# Designing an antibody Fv against ketohydroxyglutarate aldolase

The target, ketohydroxyglutarate aldolase from *Ornithinimicrobium cerasi* (possibly one domain of it): MTSRRVTVTVDDGHVDAVLDVAAELARRGMTVESVLQALGIVTGTADHPEELRDVPGVLSVDAEQDVRLAPPGADVQAAEVSPDG

The starting antibody Fv: VH: EVQLQESGPSLVKPSQTLSLTCSVTGDSISSHSWSWIRKFPGNKLEYMGYISNDGYIRYHPSLKSRISITRDTSKNQYYLQLNSVTTEDTATYYCARKPESYWGQGTSVTVSS VL: DIVLTQSPATLSVTPGDSVSLSCRASQSVVMLFHWYQQKSHESPRLLIKYVTILVSGIPSRFSGSGSGTDFTLSINSVETEDFGMYFCQQTWGKTDTFGGGTKLEIK

In silico complex, binder last:
């Protein structure tokens, strides 16, 4: 229901497998909108970004800033204080 | 060198459960994703499902009610279980490492009274 | 499911001929499209991955092309060891699927 924009970074050792990672992300609930193969980046939306982190070949999953993805009131941006967070 | 080998019965009676083992050497099964594929008489291939290195499992929708894929990392093996077989399940069964660059030799299974 | 339709079902050729095998998808497939060879009594062997990428150890007479729904495997100057079955596969959709195969046989 609450879809969030996500950016997925693929592990450096899987540059030639970025599209396979993207297909697995889609099977696990990501709506894939772009695949930046040279950068190892997959972007799109997901209802449950936390479920994507265990997908093989994924280095990181970064969800668009939205406190609903973290516990309400949680400050997940300790290194940068966003005024409109 | 990664090698896969299927094993199990070559003859199964209708309504029984088909159980196959894939033994893997040269690689750890916890490091990759592993699939089962079968080839019917008449040369048609069907992707049955896979188990991912993180334990995620996905099955072909037509098999979902009667298929199970599991693994035992201590034996470096993964398994196919297909319940309630009929003669239409007669096929050569392959195990493979995703993406399917490495395949087992295949094991022929006949379902017959 | 994305249905893959291969044509022709059988290709009869003489060694030295060049051939093209067709695979058409029922829905658009983005890059995750692959070709396999299967000879008698052998397991499938990956030839081409991601539409155009030749797998290491596969002879350069094999090549792949296509996009969207239409894909082609080409064999330049068929050799006697090339006879057998050829299958296309897509891994883009929710369920991996294979084409019905093309048998390449000696004329």
């Amino acid at each position: 229901m609450t879809s969030r924009r996500v950016t997925v970074t693929v592990d450096d050792g899987h540059v030639d497998a970025v599209l396979d990672v993207a297909a697995e992300l889609a099977r696990r609930g990501m709506t894939v909108e772009s695949v930046l193969q040279a950068l190892g980046i997959v972007t799109g939306t997901a209802d449950h970004p936390e479920e994507l982190r265990d997908v093989p070949g994924v280095l990181s999953v970064d969800a668009e800033q939205d406190v609903r993805l973290a516990p309400p009131g949680a400050d997940v941006q300790a290194a940068e204080v966003s005024p409109d967070g | 060198e990664v090698q896969l080998q299927e094993s199990g019965p070559s003859l199964v009676k209708p309504s029984q459960t088909l159980s196959l083992t894939c033994s893997v050497t040269g690689d750890s099964i916890s490091s990759h994703s592993w699939s089962w594929i079968r080839k019917f008489p008449g040369n048609k291939l069907e992707y049955m499902g896979y188990i991912s290195n993180d334990g995620y499992i996905r099955y072909h929708p037509s098999l979902k009610s009667r298929i199970s894929i599991t693994r035992d990392t201590s034996k470096n093996q993964y398994y196919l279980q297909l319940n309630s077989v009929t003669t239409e399940d007669t096929a050569t069964y392959y195990c493979a490492r995703k993406p399917e660059s490495y395949w087992g030799q295949g094991t022929s299974v006949t379902v017959s009274s | 499911d994305i249905v893959l339709t291969q044509s022709p079902a059988t290709l009869s050729v003489t060694p030295g001929d060049s051939v093209s095998l067709s695979c058409r998808a029922s829905q658009s497939v983005v890059m995750l499209f692959h070709w396999y060879q299967q000879k008698s009594h052998e397991s499938p062997r990956l030839l081409i991955k991601y539409v155009t990428i030749l797998v290491s150890g596969i002879p350069s007479r094999f090549s792949g092309s296509g996009s969207g729904t239409d894909f082609t495997l080409s064999i330049n100057s068929v050799e006697t060891e090339d006879f057998g079955m050829y299958f296309c596969q897509q891994t883009w959709g929710k369920t991996d699927t294979f084409g019905g195969g093309t048998k390449l046989e000696i004329k």

The site centred on a target helix bearing acidic Asp20 and Glu24, basic Arg27 and Arg28, and nonpolar Leu19, Ala22, Ala23 and Ala26. Beside it lay a strand carrying Val32 and Val35, and a loop carrying Pro56.

All structures and binding effects described here came from computation, not from experiment. Residues are numbered sequentially along each chain, not by an antibody scheme.

## 1. Heavy-chain D54T

The starting design served as the first lead. Its heavy-chain Asp54, in CDR-H2, formed a salt bridge with target Arg28 and lay against the target's own Asp54. The D54T substitution was predicted to reduce affinity for the target.

The variant could not be placed reliably, so its contacts were unknown. Threonine can hydrogen-bond but carries no charge, and losing the attraction to Arg28 was the likely cost.

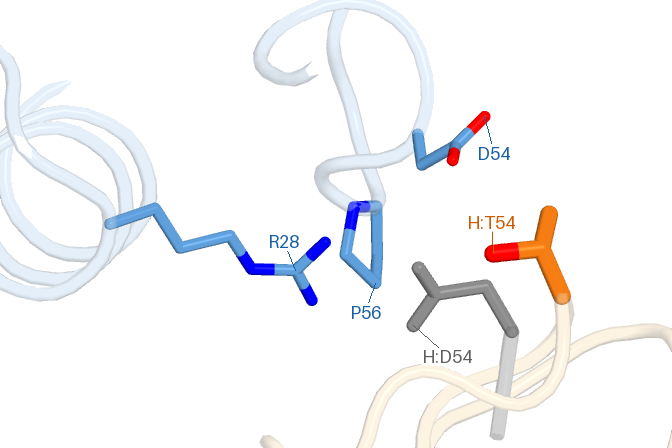
Heavy-chain D54T, with the old side chain in gray, the new one in orange, and target Arg28, Asp54 and Pro56 in blue. Each close-up shows one of several predicted models, with close polar atoms joined by dashes; some don't hold up in repeat predictions, and the text doesn't count them.

## 2. Heavy-chain N53S and light-chain K94R

Heavy-chain Asn53 rested on target Pro56, while light-chain Lys94 hydrogen-bonded to the backbone of target Ala26. Bearing N53S and K94R, the binder was predicted to bind with about the same strength, and the current lead stayed.

Ser53 only grazed Pro56, and Arg94 found no lasting partner. Light-chain Met31 gained contact with target Val35, while heavy-chain Arg58 stopped packing against target Arg27. Gains and losses may have cancelled.

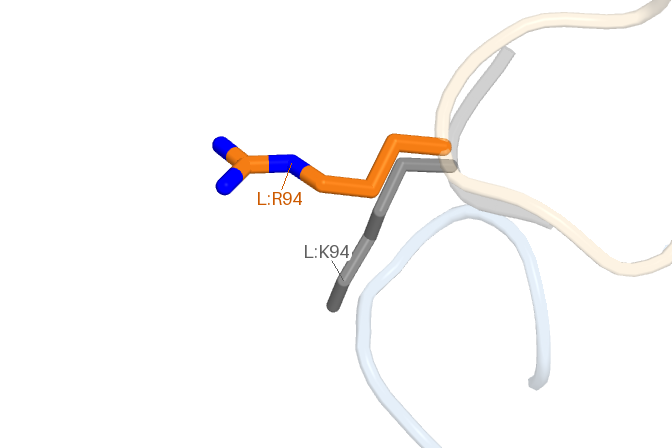
Light-chain K94R, with the old binder laid onto the new pose and no target residue near enough to draw.

## 3. Light-chain D96Y

Light-chain Asp96, in CDR-L3, made a salt bridge with target Arg27. Were the binder to take on D96Y, the expected result would be a large loss of binding.

No dependable pose emerged, and Asp96 was retained. Tyrosine probably both crowded Arg27 and removed its countercharge, in a region where heavy-chain Arg58 and Lys98 already added positive charge.

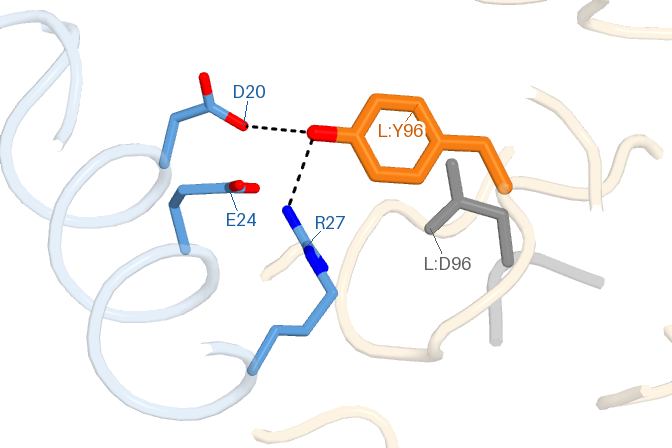
Light-chain D96Y with target Asp20, Glu24 and Arg27.

## 4. Heavy-chain D54E

This step returned to heavy-chain Asp54, the partner of target Arg28, and lengthened it by one methylene group. The D54E substitution lowered the computed affinity and was dropped.

The binding geometry was uncertain. Since glutamate kept the negative charge, the result suggested that reach mattered too: a salt bridge needs its carboxylate at a suitable distance and angle.

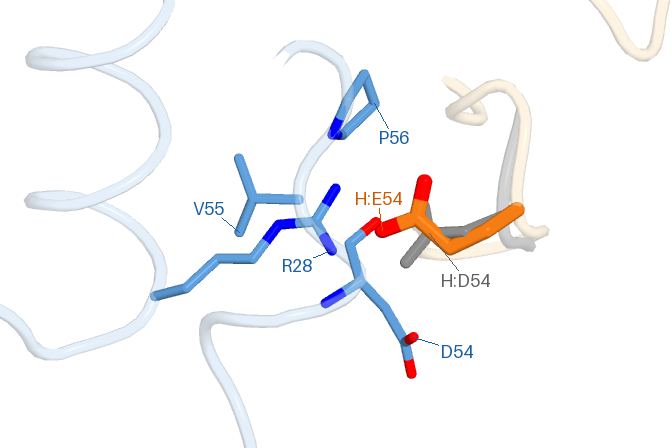
Heavy-chain D54E laid onto the earlier design's pose, with target Arg28, Asp54, Val55 and Pro56.

## 5. Heavy-chain N53L

Heavy-chain Asn53 set a polar side chain against target Pro56. Bearing the N53L substitution, the binder was modelled as binding more strongly, and it became the current lead.

Leu53 kept the Pro56 contact, and across the interface light-chain Trp92 settled against target Ala22 and Ala23. Leucine plausibly suited the nonpolar proline ring better than an amide did, although the added light-chain packing may also have contributed.

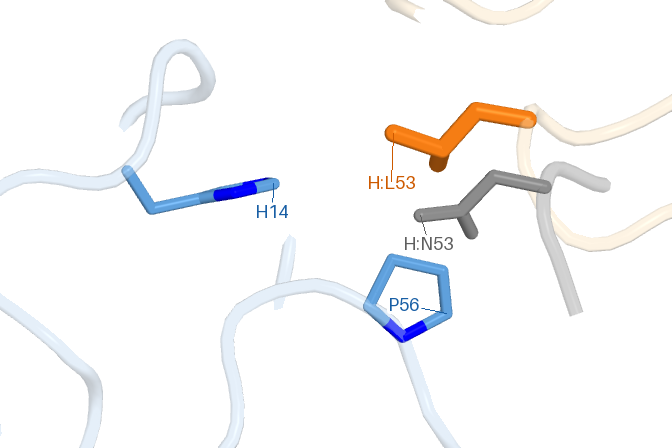
Heavy-chain N53L with target His14 and Pro56.

## 6. Heavy-chain D54K and light-chain V30L

In the current lead, heavy-chain Asp54 paired with target Arg28 and touched Pro56, while light-chain Val30 just brushed target Leu19. Were the binder to take on D54K and V30L, the predicted result would be a severe loss of binding.

The variant had no trustworthy pose and was discarded. Lysine likely turned attraction to Arg28 into repulsion, in keeping with the earlier losses at this position, but the effect of V30L could not be separated.

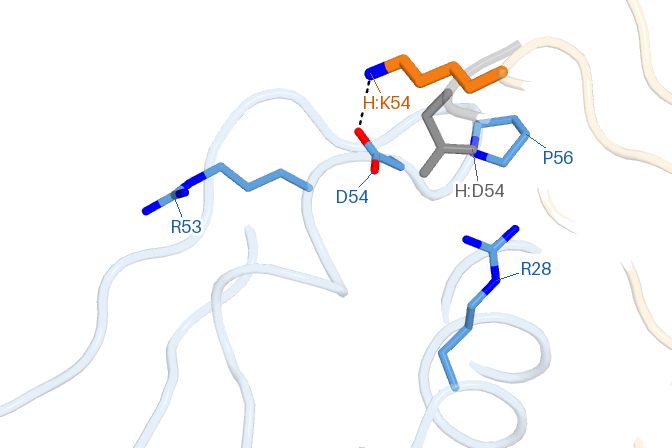
Heavy-chain D54K with target Arg28, Arg53, Asp54 and Pro56.

## 7. Light-chain Y50E

Light-chain Tyr50, in CDR-L2, lay against target Asp20 and hydrogen-bonded to it. The Y50E substitution sharply reduced predicted affinity, leaving the current lead in place.

The complex could not be modelled with confidence. Glutamate offered neither a ring nor a hydrogen-bond donor, and its charge was presumably repelled by Asp20.

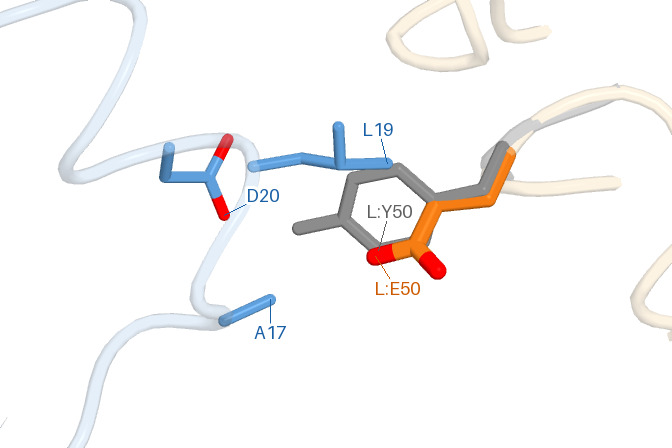
Light-chain Y50E laid onto the earlier design's pose, with target Ala17, Leu19 and Asp20.

## 8. Light-chain W92H

Light-chain Trp92, in CDR-L3, covered target Ala22, Ala23 and Val32. Bearing W92H, the binder was expected to bind more strongly, and this mutation joined N53L in the current lead.

His92 kept only the Val32 contact, and the pose shifted. Light-chain Leu32 left target Leu19 and Asp20 to sit on Ala22 and Ala23, and light-chain Tyr50 added a hydrogen bond to the Asp20 backbone. Heavy-chain Arg58 no longer held its charge close to target Arg27. The smaller ring may have let the whole Fv seat more comfortably.

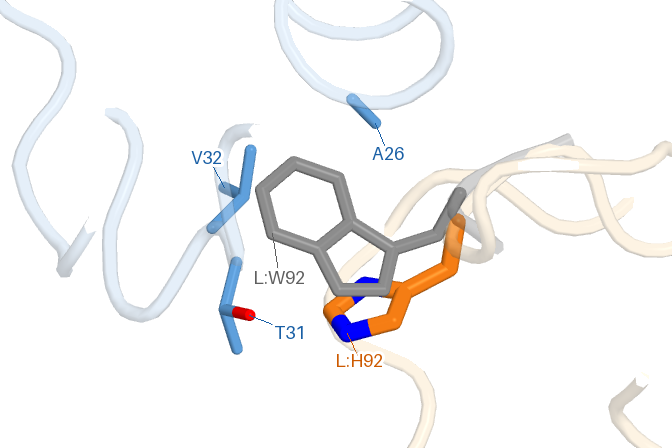
Light-chain W92H, with the old binder laid onto the new pose, beside target Ala26, Thr31 and Val32.

## 9. Heavy-chain S52K

Heavy-chain Ser52, in CDR-H2, hydrogen-bonded to target Arg28. Were the binder to take on S52K, the computed result would be much weaker binding.

No reliable placement was found, and serine stayed. A long, positive side chain probably repelled Arg28 and could not accept a hydrogen bond from it as the small hydroxyl could.

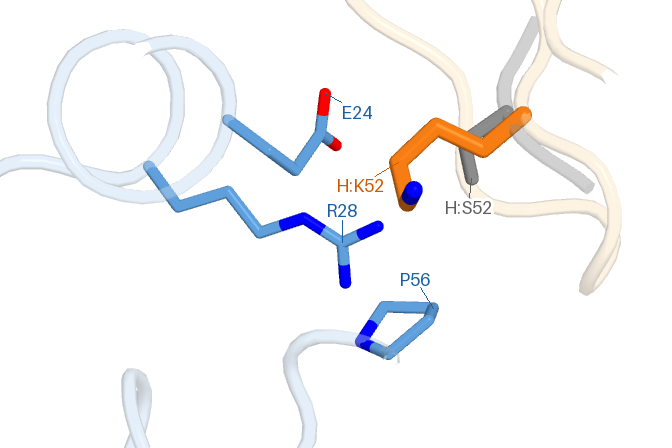
Heavy-chain S52K laid onto the earlier design's pose, with target Glu24, Arg28 and Pro56.

## 10. Light-chain L32P

Light-chain Leu32, in CDR-L1, nestled against target Ala22 and Ala23. The L32P substitution greatly reduced modelled affinity and was not kept.

Pro32 scarcely reached Ala23, and light-chain Tyr50 lost its packing against target Asp20. Alanines leave a shallow surface that a partner must reach into, and proline was likely too short. Its constrained backbone may also have altered the loop.

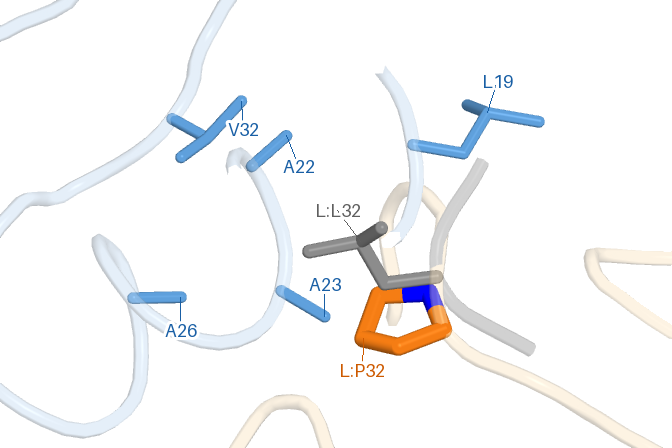
Light-chain L32P with target Leu19, Ala22, Ala23, Ala26 and Val32.

## 11. Heavy-chain S52P and light-chain Y50F

Heavy-chain Ser52 hydrogen-bonded to target Arg28. Light-chain Tyr50 lay on target Leu19 and Asp20, bonding to both the side chain and backbone of the latter. Bearing S52P and Y50F, the binder was predicted to bind far less strongly, so neither was carried forward.

Phe50 preserved the packing but made no hydrogen bonds. Pro52 lost Arg28 and merely skimmed target Glu24, while heavy-chain Arg58 came near the like-charged Arg28. Each mutation removed a hydroxyl, and either or both could have caused the decline.

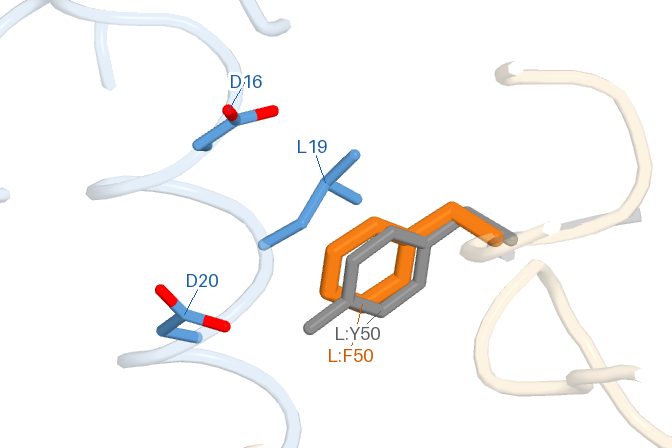
Light-chain Y50F with target Asp16, Leu19 and Asp20.

## 12. Light-chain L32H

Light-chain Leu32 still covered target Ala22 and Ala23. Were the binder to take on L32H, the expected result would be a steep fall in binding.

The pose was unresolved, and the current lead stood. A flat, polar ring probably matched these methyl groups poorly. Together with step 10, this suggested a need for both nonpolar character and sufficient reach.

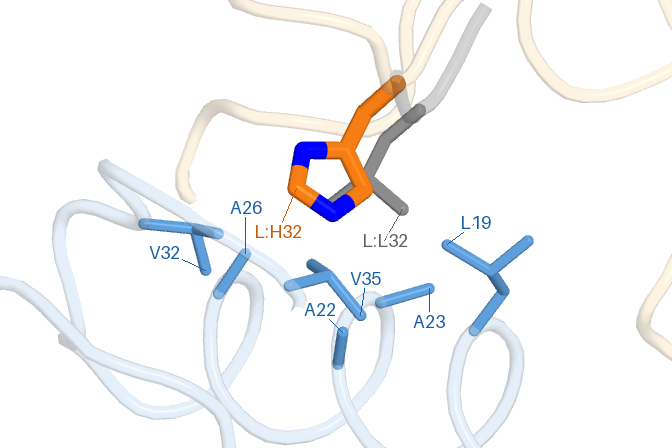
Light-chain L32H laid onto the earlier design's pose, with target residues including Ala22, Ala23 and Val32.

## 13. Heavy-chain K98I and light-chain G93S

Heavy-chain Lys98, in CDR-H3, pressed against target Arg27 despite their shared positive charge, and light-chain Gly93 lightly touched target Ala26. Together, K98I and G93S enhanced predicted affinity, and both entered the current lead.

Ile98 made only glancing contact with Arg27, as did Ser93 with Ala26 and Arg27. With so little new contact, relief of charge repulsion was a plausible explanation, though neither mutation was tested alone.

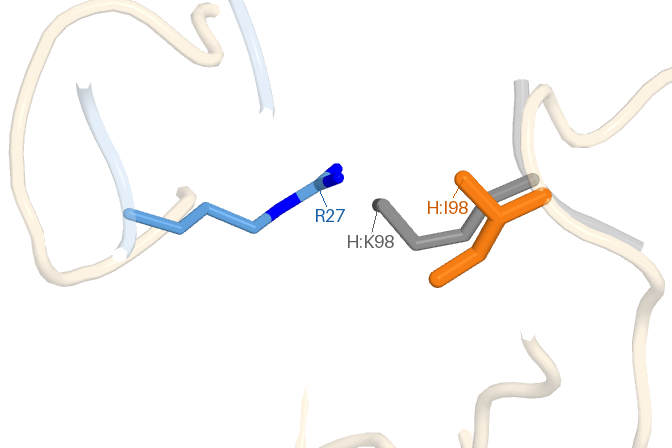
Heavy-chain K98I with target Arg27.

## 14. Light-chain H92V

Light-chain His92 now sat loosely beside target Ala26, Met30, Thr31 and Val32. Bearing H92V, the binder was computed to bind much less strongly, and histidine was kept.

Val92 retained just a faint contact with Ala26. Such light contacts did not explain so large a loss; the β-branched valine may have changed the shape of CDR-L3.

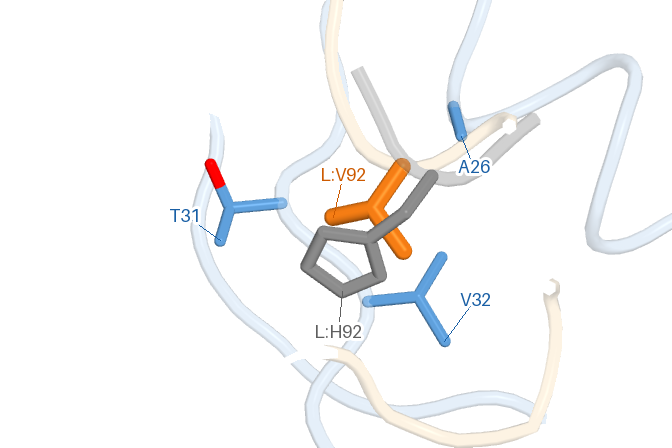
Light-chain H92V with target Ala26, Thr31 and Val32.

## 15. Light-chain Y50R

Light-chain Tyr50 rested on target Leu19 and hydrogen-bonded to the Asp20 side chain and to the backbone of both residues. The Y50R substitution markedly reduced predicted affinity and was set aside.

Arg50 still touched Leu19, but it lost the hydrogen bonds and formed no salt bridge with Asp20. Light-chain Met31 and Leu32 also lost their packing against target Leu19 and Ala23, respectively. A complementary charge apparently could not replace the fit of tyrosine.

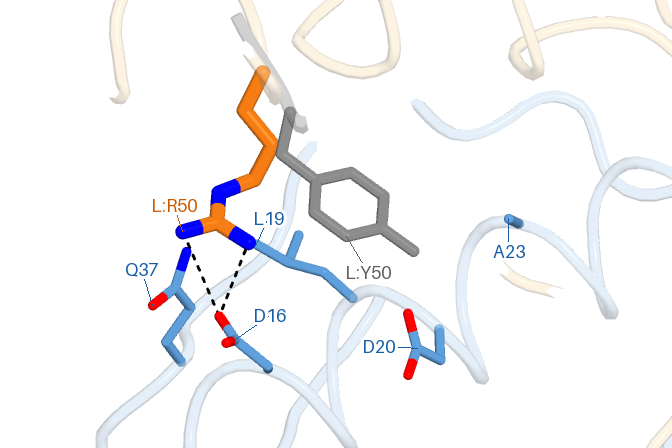
Light-chain Y50R with target Asp16, Leu19, Asp20, Ala23 and Gln37.

## 16. Light-chain H92I

This step again replaced light-chain His92, which skirted target Ala26 and Met30 through Val32. Were the binder to take on H92I, the modelled result would be a loss of binding, so the current lead remained.

Ile92 packed against Val32, but light-chain Leu32 lost its own contact there. Isoleucine may simply have displaced a neighbour. Like valine, it was also β-branched and nonpolar, which perhaps suited this loop less than histidine did.

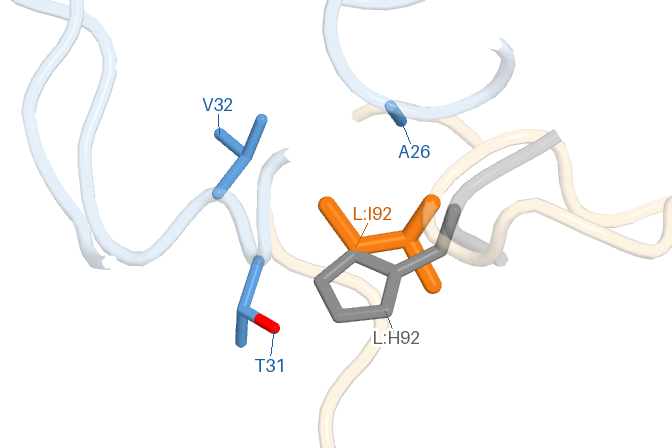
Light-chain H92I with target Ala26, Thr31 and Val32.

## The resulting design and what the target wants

The best design was the lead from step 13: VH: EVQLQESGPSLVKPSQTLSLTCSVTGDSISSHSWSWIRKFPGNKLEYMGYISLDGYIRYHPSLKSRISITRDTSKNQYYLQLNSVTTEDTATYYCARIPESYWGQGTSVTVSS VL: DIVLTQSPATLSVTPGDSVSLSCRASQSVVMLFHWYQQKSHESPRLLIKYVTILVSGIPSRFSGSGSGTDFTLSINSVETEDFGMYFCQQTHSKTDTFGGGTKLEIK

It carried heavy-chain N53L and K98I with light-chain W92H and G93S. It was predicted to bind far better than the starting Fv, through a confidently modelled interface.

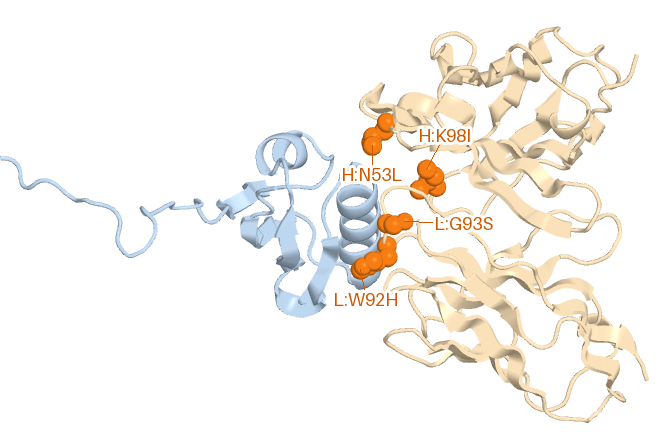
The whole final complex, with the target in pale blue, the binder in pale orange, and side chains that differ from the start as orange spheres.

The predictions favored short, well-placed partners for the target's arginines: heavy-chain Ser52 and Asp54 for Arg28, and light-chain Asp96 for Arg27. At target Leu19 and Asp20 they favored light-chain Tyr50, which supplied both packing and hydrogen bonds. Heavy-chain Tyr50 bonded to target Glu24 and light-chain Lys49 paired with target Asp16, but neither was varied.

On the nonpolar surfaces, leucine was preferred, at heavy-chain 53 against target Pro56 and at light-chain 32 against target Ala22, Ala23 and Val32. Histidine fared best at light-chain 92, and uncharged heavy-chain Ile98 was favored in combination with light-chain Ser93.

The predictions argued against placing positive charge near the target's arginines or negative charge at light-chain 50, against removing or lengthening the aspartate at heavy-chain 54, and against β-branched residues at light-chain 92. Matching charge appeared to be insufficient unless the side chain's length and shape also fitted the site.